# Exploring a minibinder against galactoside O-acetyltransferase

Our target was galactoside O-acetyltransferase from Chryseobacterium, or possibly just one domain of it. The site was a set of strands and loops, rich in hydrophobic side chains, with helical residues alongside.

Target sequence: MSFNQDIFARLRNGETIMPDDPETYKLLEASYEVKKQLIQLNNSTEPDEILKRLSEIVGGKLKNVAVFTPIYINYGKNLNIGKNVFINFDCTFLTVQIFLK

Starting minibinder, 79 residues: SKPSWFFRNPPITIDPGDDEDEVAEVQRLTAADLENPDVLAALAEVGLSPEDALRYRANLVIRRKGGETSYSVIPPRSV

Computed backbone of the complex, before any changes:
């Protein structure tokens, strides 16, 4: 388990992260790791591969889940998908979010 | 002056419920969905205007159990 996620724990705990935080670059890096999986997932024609890659993105097992690609996710470890879920085309899930004041 | 933006990482949960026969469909909320008063009520429950729901690509969750349909909205960001 690669575990250098202080900024991710801070975000999960509700901390507001300012743009000048020295660890902000890790948010971009994490989004590109998800993007690598999403490229393969969204170009796959194999339902088992799609679900396997989605499970890796969200960090947990999926129970009776189906997805019509494309799907867009910027950070999957805060996306919790319960059982018996169908995700239709073009859904976007943003759990690392820029908020304007 | 302070920056005009910041980061937050709100969790998103899609849970159709505890019953084995309850299912959920998630879809991008569209303008046609805004003609449904149950969808408008779901938007109000999360404090999201119809205009912002379209602008920021909110997700509509449609739950079905035993012929009953209910609606909820995953806001595009925490409010």
């Amino acid at each position: 388990m690669s575990f250098n996620q202080d900024i991710f724990a801070r975000l999960r705990n509700g901390e507001t992260i300012m743009p000048d935080d020295p660890e902000t670059y890790k948010l971009l890096e994490a989004s590109y790791e998800v993007k690598k999986q999403l490229i393969q997932l969204n170009n796959s024609t194999e339902p088992d591969e799609i679900l396997k890659r989605l499970s890796e993105i969200v960090g947990g097992k999926l129970k009776n889940v189906a997805v019509f690609t494309p799907i867009y996710i910027n950070y999957g470890k805060n996306l919790n998908i319960g059982k018996n879920v169908f995700i239709n085309f073009d859904c976007t899930f943003l759990t690392v979010q820029i908020f304007l004041k | 002056s302070k920056p005009s933006w910041f980061f937050r990482n709100p969790p998103i949960t899609i849970d159709p419920g505890d019953d084995e026969d309850e299912v959920a469909e998630v879809q991008r909320l569209t303008a046609a969905d805004l003609e449904n008063p149950d969808v408008l009520a779901a938007l109000a429950e999360v404090g999201l205007s119809p205009e912002d729901a379209l602008r920021y690509r909110a997700n509509l969750v449609i739950r079905r159990k035993g012929g009953e349909t209910s609606y909820s909205v995953i806001p595009p960001r925490s409010v």

At the outset, the binder's first three strands formed backbone hydrogen bonds with the target. A script chose the substitutions, and each mutant was built on the running best and compared with it. All structures and outcomes were computed, with none confirmed by experiment.

## p.Arg8Gln and p.Thr13Ser

With p.Arg8Gln and p.Thr13Ser, predicted affinity stayed about level. In the binder's first strand, Arg8 had made a backbone hydrogen bond with target Gln97 and leaned on Phe99, whereas glutamine found no lasting partner. In the second strand, serine gave up threonine's hydrogen bond to target Asn80. The contacts did not explain why these losses cost so little, and the starting design stayed in place.

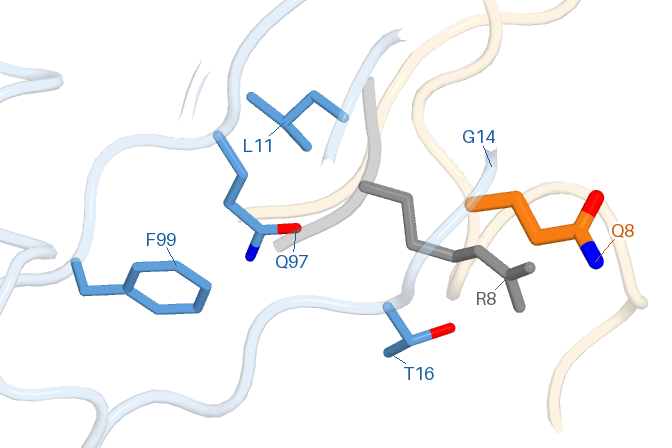
Here is p.Arg8Gln near target Thr16, Gln97 and Phe99, with the old side chain gray, the new one orange and target residues blue. Each close-up shows one of several predicted models, with close polar atoms joined by dashes; the text counts only contacts that most of the models share.

## p.Ile12Glu

Carrying p.Ile12Glu, the binder was predicted to attach less firmly. Its second-strand isoleucine had nestled against target Leu79, Phe93 and Thr95. Glutamate kept the backbone bonds to target Asn78 and Asn80 but lost Leu79 and Phe93, and the binder shifted. A charged group probably suited this oily patch poorly. The mutant was dropped.

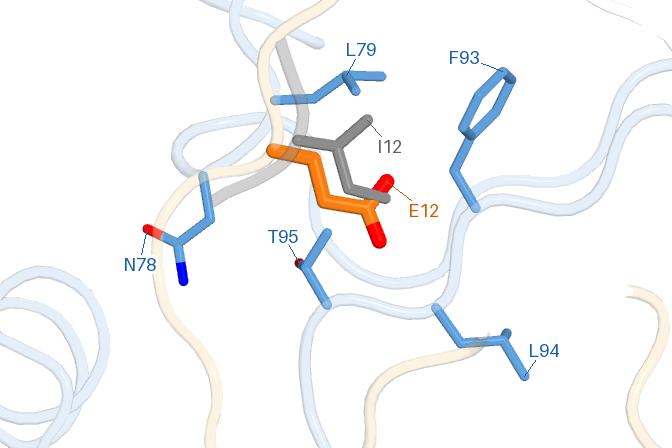
This is p.Ile12Glu beside target Leu79, Phe93 and Thr95.

## p.Pro10Arg

As for predicted binding, the p.Pro10Arg mutant was improved. Proline, in a binder loop, had only grazed target Asn78 and Thr95. Arginine hydrogen-bonded to the backbone of target Leu94, paired backbone to backbone with Thr95, and lay against Thr95 and Gln97. Remember that proline has no amide hydrogen and restricts the chain, so removing it may have let the loop settle onto the target. This mutant became the running best.

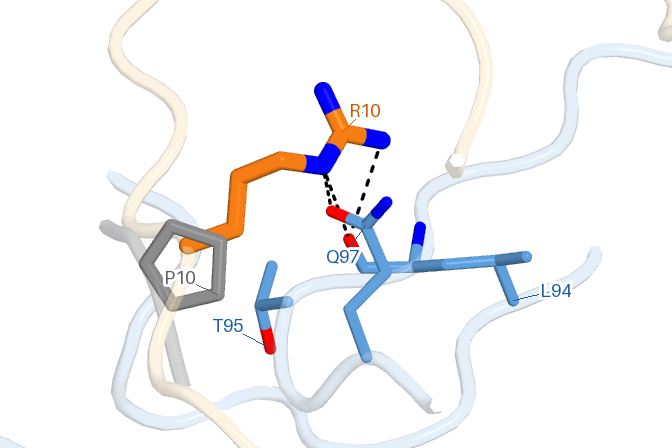
We see p.Pro10Arg with target Leu94, Thr95 and Gln97.

## p.Phe7Tyr and p.Glu20Ile

Together, p.Phe7Tyr and p.Glu20Ile weakened predicted binding. Binder Phe7, in the first strand, had sat among target Ile17, Thr24, Leu27 and Ile98, with a backbone bond to Ile17. Tyrosine lost all of this and merely brushed target Thr16. Binder loop position 20 skimmed target Asn84 before and after. The added hydroxyl may have fitted badly in a largely nonpolar pocket, though neither substitution was tested alone. Neither was kept.

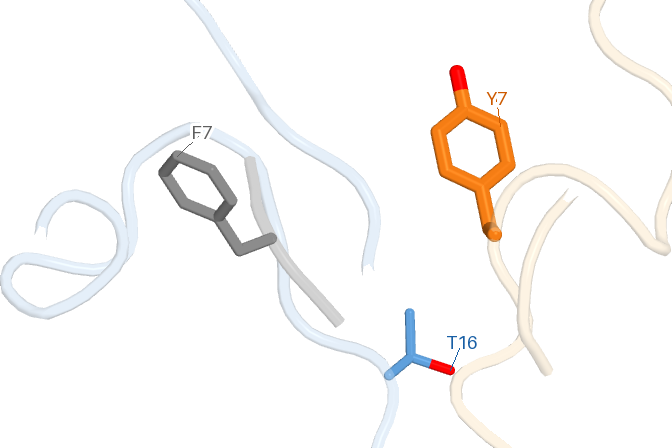
Here p.Phe7Tyr appears near target Thr16, with the old binder laid onto the new pose.

## p.Asp15Ala

The p.Asp15Ala mutant showed essentially unchanged binding in the model. This binder loop residue had scarcely reached target Gly82, and alanine made only glancing contact with Gly82, Lys83 and Val85. The carboxylate apparently contributed little, and the running best stood.

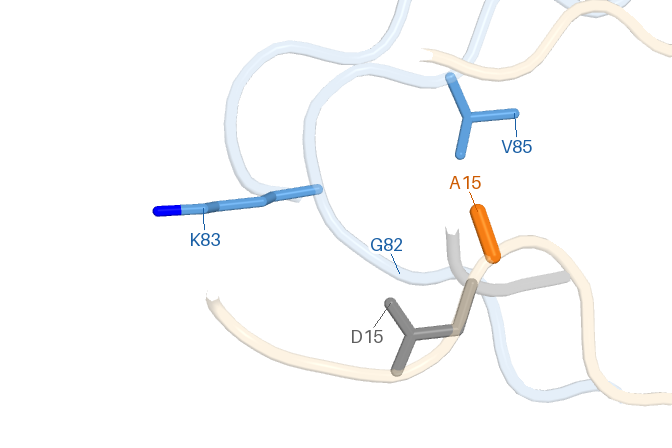
This view places p.Asp15Ala beside target Gly82, Lys83 and Val85.

## p.Val26Thr

For p.Val26Thr, the model expected binding to fall. In the binder's third strand, threonine preserved the backbone bonds to target Phe86 and Asn88, but traded valine's contact with Phe93 for Ile87 and Cys91. The two side chains are nearly the same shape, so the likely cost was a hydroxyl in hydrophobic surroundings. Valine stayed.

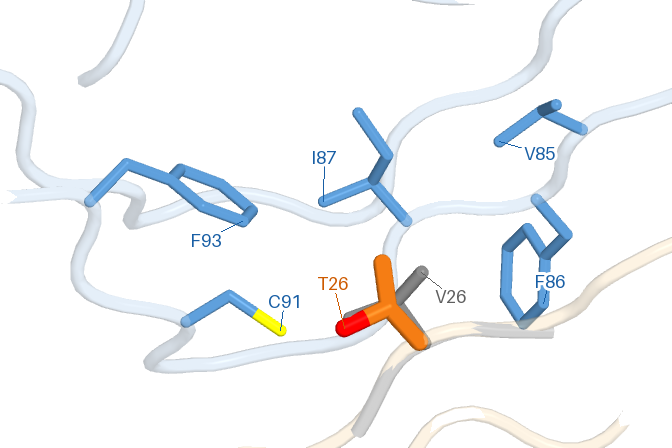
Here is p.Val26Thr among target Ile87, Cys91 and Phe93.

## p.Glu25Val

With p.Glu25Val came a loss of predicted affinity. Binder Glu25, also in the third strand, had rested on target Phe86 and hydrogen-bonded to Asn88. Valine still met the ring, but its side chain could not make that bond, which plausibly accounted for the decline. Glutamate was retained.

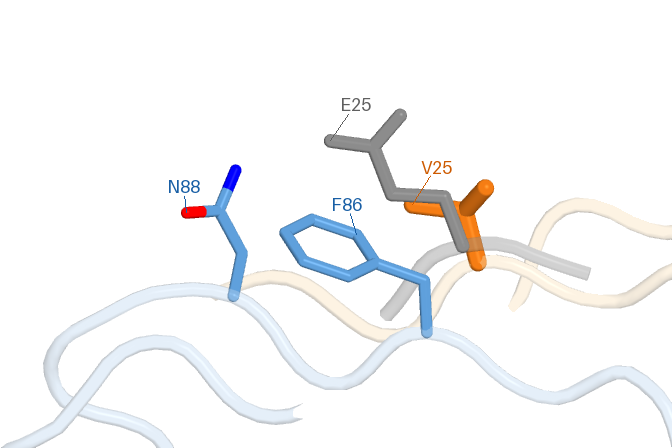
We see p.Glu25Val with target Phe86 and Asn88.

## p.Ile14Glu and p.Glu25Ala

Carrying p.Ile14Glu and p.Glu25Ala, the binder was expected to attach far less firmly. At second-strand position 14, glutamate kept the backbone bonds and the contact with target Val85 but lost Phe93. At binder position 25, alanine lost the bond to target Asn88 and most of the contact with Phe86. Both a misplaced charge and a missing polar bond could have mattered, and we could not separate them. The pair was discarded.

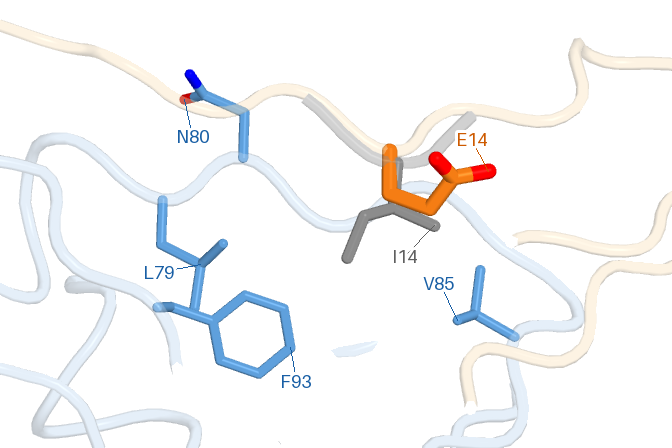
This is p.Ile14Glu near target Asn80, Val85 and Phe93.

## p.Arg77Phe

In terms of computed binding, the p.Arg77Phe mutant was about the same. Arginine, in the binder's C-terminal loop, had lain against target Gln97. Phenylalanine hardly reached it, while neighboring binder Ser78 gained a backbone hydrogen bond to that residue. These changes may have offset each other, and the substitution was not adopted.

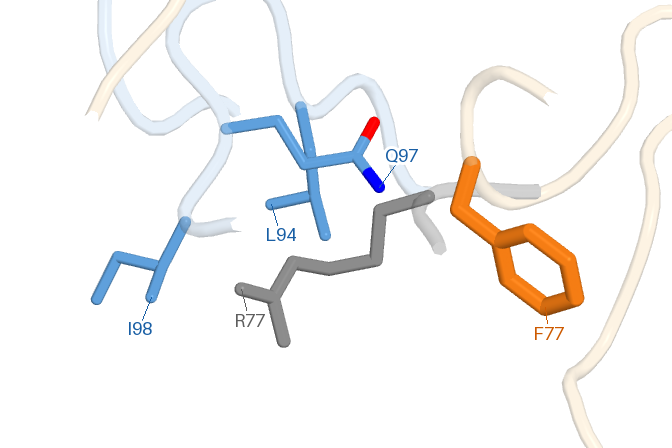
Here is p.Arg77Phe with target Leu94, Gln97 and Ile98.

## p.Arg10Tyr

The p.Arg10Tyr substitution had no appreciable effect on predicted binding. In this binder loop, tyrosine lost the hydrogen bond to target Leu94 but kept the backbone pairing with Thr95 and the packing against Thr95 and Gln97. That suggested the earlier gain owed more to these shared features than to arginine's charge. Arginine remained in the running best.

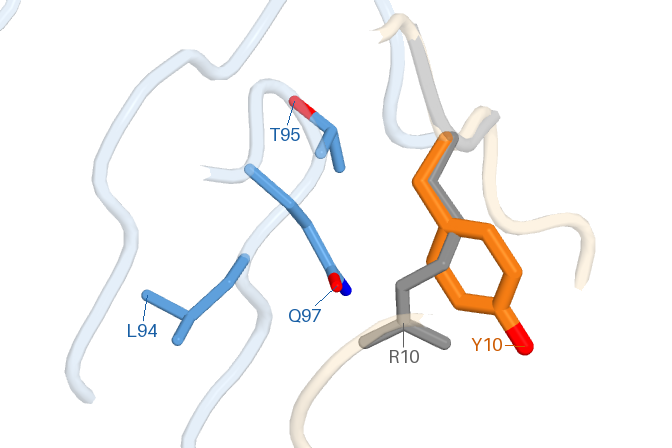
This view shows p.Arg10Tyr beside target Leu94, Thr95 and Gln97.

## p.Asp18Trp and p.Ser78Asp

The mutant with p.Asp18Trp and p.Ser78Asp showed much the same modelled binding. Both positions lay in binder loops. Asp18 had brushed target Lys83, and tryptophan, for all its size, found no stable contact. Binder Asp78 stayed against target Phe99, as serine had, and added a backbone hydrogen bond to Gln97 without evident benefit. Neither was carried forward.

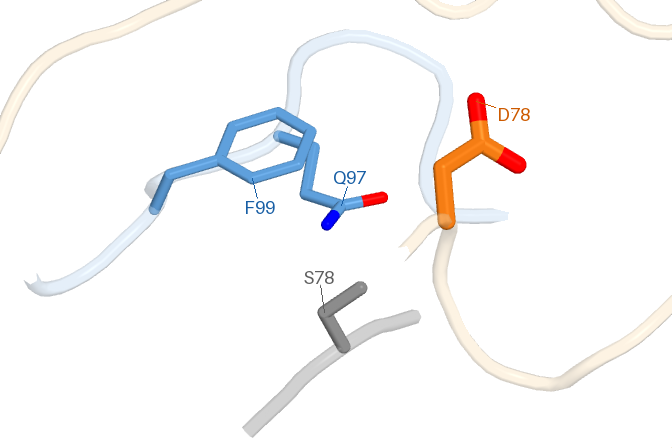
Here p.Ser78Asp appears with target Gln97 and Phe99, the old binder superimposed on the new pose.

## p.Val26Gly

For p.Val26Gly, the model expected binding to fall sharply. Notice that the binder's third strand still made its backbone bonds to target Phe86 and Asn88. What vanished was the side chain against target Phe93. Glycine probably left a gap and loosened the strand, so this result, like the threonine one, argued for a nonpolar side chain here. Valine again stayed.

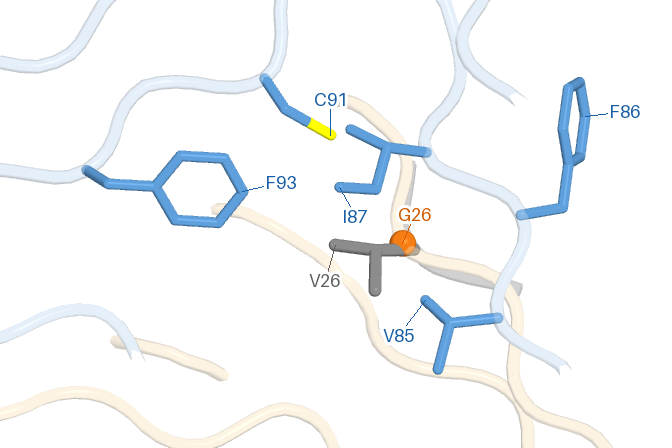
We see p.Val26Gly among target Phe86, Ile87, Cys91 and Phe93.

## p.Ser78Ala

With p.Ser78Ala, predicted affinity was roughly on a par with the running best. Near the binder's C-terminus, serine had rested on target Phe99, while alanine only grazed Gln97 and Phe99. Serine's contact seemed dispensable, but nothing was gained, so serine remained.

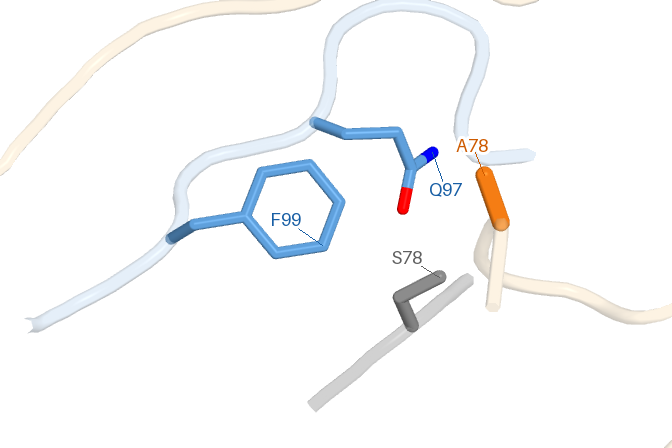
This is p.Ser78Ala near target Gln97 and Phe99.

## p.Gln27Leu and p.Arg77Lys

Carrying p.Gln27Leu and p.Arg77Lys, the binder was predicted to attach about as firmly as before. Third-strand position 27 only skimmed target Asn88 and Cys91 with either side chain, so leucine presumably had little to bury itself against. In the binder's terminal loop, lysine kept the positive charge but loosened the contact with target Gln97. The running best did not change.

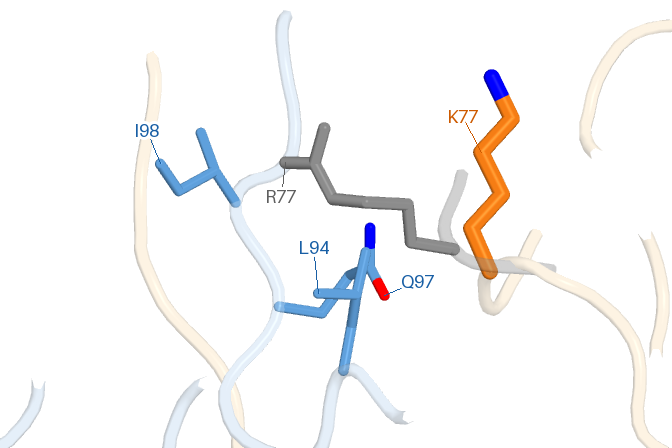
Here is p.Arg77Lys beside target Leu94, Gln97 and Ile98.

## p.Ser78Thr

As far as modelled binding went, the p.Ser78Thr mutant was little changed. In the binder's terminal loop, threonine lay against target Phe99 just as serine had. The extra methyl group apparently added nothing useful and was not kept.

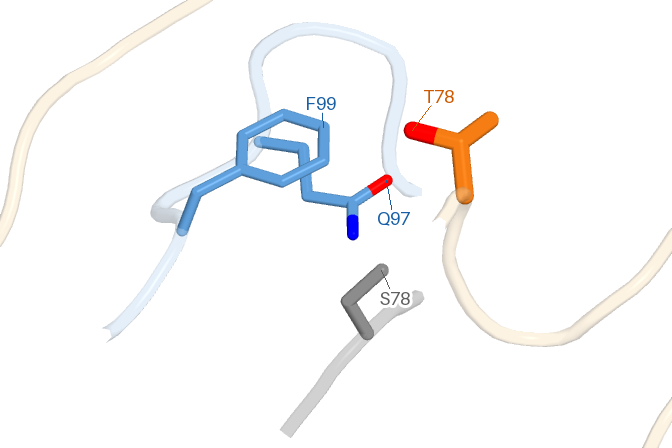
This view shows p.Ser78Thr with target Gln97 and Phe99, the old binder overlaid on the new pose.

## p.Arg10Tyr and p.Ile12Tyr

Combining p.Arg10Tyr and p.Ile12Tyr weakened predicted binding. Binder Tyr10 again lost the bond to target Leu94, but that substitution had been neutral alone, which pointed to position 12. There, tyrosine kept isoleucine's contacts with target Leu79, Phe93 and Thr95 and even added a hydrogen bond to the Leu94 backbone. The contacts therefore did not explain the loss, though the larger ring may have strained the fit. The pair was dropped.

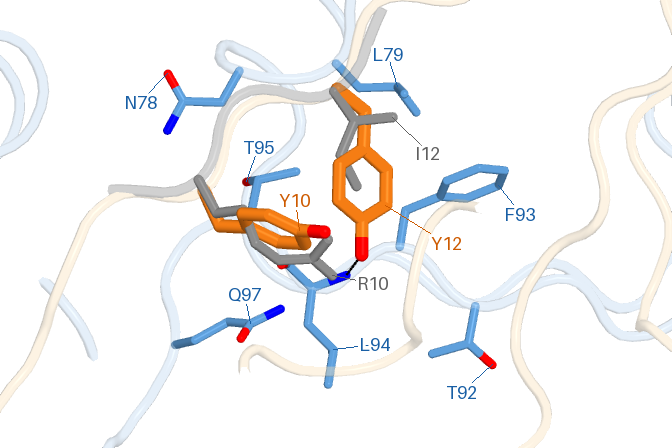
We see p.Ile12Tyr and p.Arg10Tyr with target Leu79, Phe93, Leu94, Thr95 and Gln97.

## p.Pro76Val and p.Arg77Lys

The mutant with p.Pro76Val and p.Arg77Lys showed better predicted binding. In the binder's terminal loop, proline had hardly met target Gln97. Valine made a backbone hydrogen bond to it and settled against target Thr92 and Leu94, while lysine again touched Gln97 more lightly than arginine had. Lysine had brought no gain in its earlier pairing, so valine's freer backbone and nonpolar contacts were the likelier cause, although it was never tested alone. Both substitutions entered the running best.

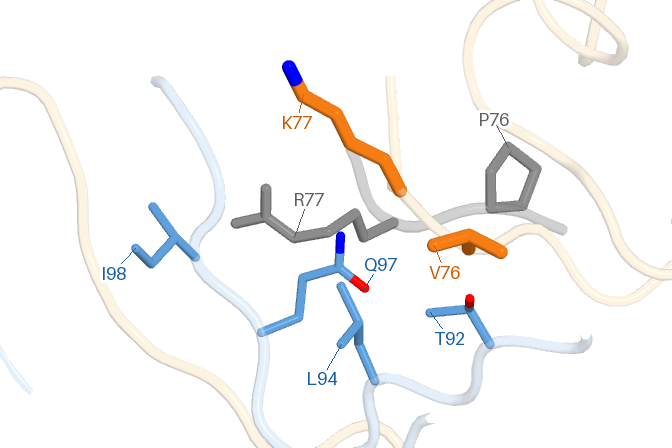
Here are p.Pro76Val and p.Arg77Lys beside target Thr92, Leu94, Gln97 and Ile98.

## p.Pro10Arg, p.Pro76Val and p.Arg77Lys together

The overall best design carried these three substitutions. Its predicted binding was far better than that of the start, and its interface was modelled with confidence.

Final sequence: SKPSWFFRNRPITIDPGDDEDEVAEVQRLTAADLENPDVLAALAEVGLSPEDALRYRANLVIRRKGGETSYSVIPVKSV

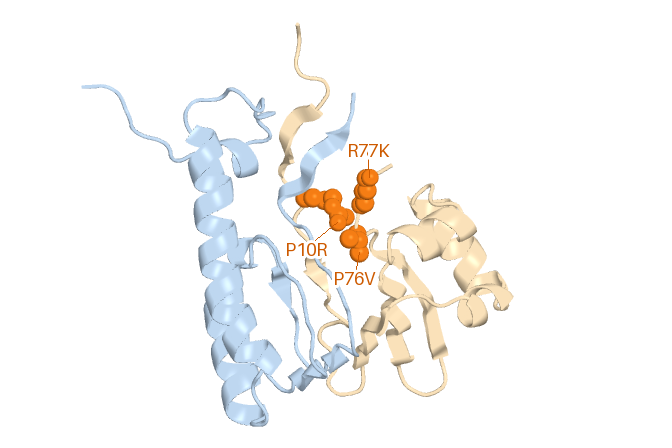
The whole final complex shows the target in pale blue and the binder in pale orange, with side chains that differ from the start as orange spheres.

So what did this target want from a binder? The predictions favored backbone pairing along the strands, supported by well-fitted nonpolar side chains. Binder Ile12 and Val26, both against target Phe93, were the clearest cases. Paired substitutions suggested the same for binder Ile14, also on that ring, and Phe7, near target Ile17 and Leu27. At binder position 25, they favored glutamate, which could hydrogen-bond to target Asn88.

In the binder's loops, the predictions preferred residues whose backbone could bond to the target: arginine or tyrosine at position 10, and probably valine at 76, in place of proline. Binder positions 15, 18, 27, 77 and 78 tolerated what was tried. The things to avoid, on this evidence, were charged or polar groups at the hydrophobic anchors, a bulky tyrosine at position 12, a short nonpolar residue at 25, and especially glycine at 26.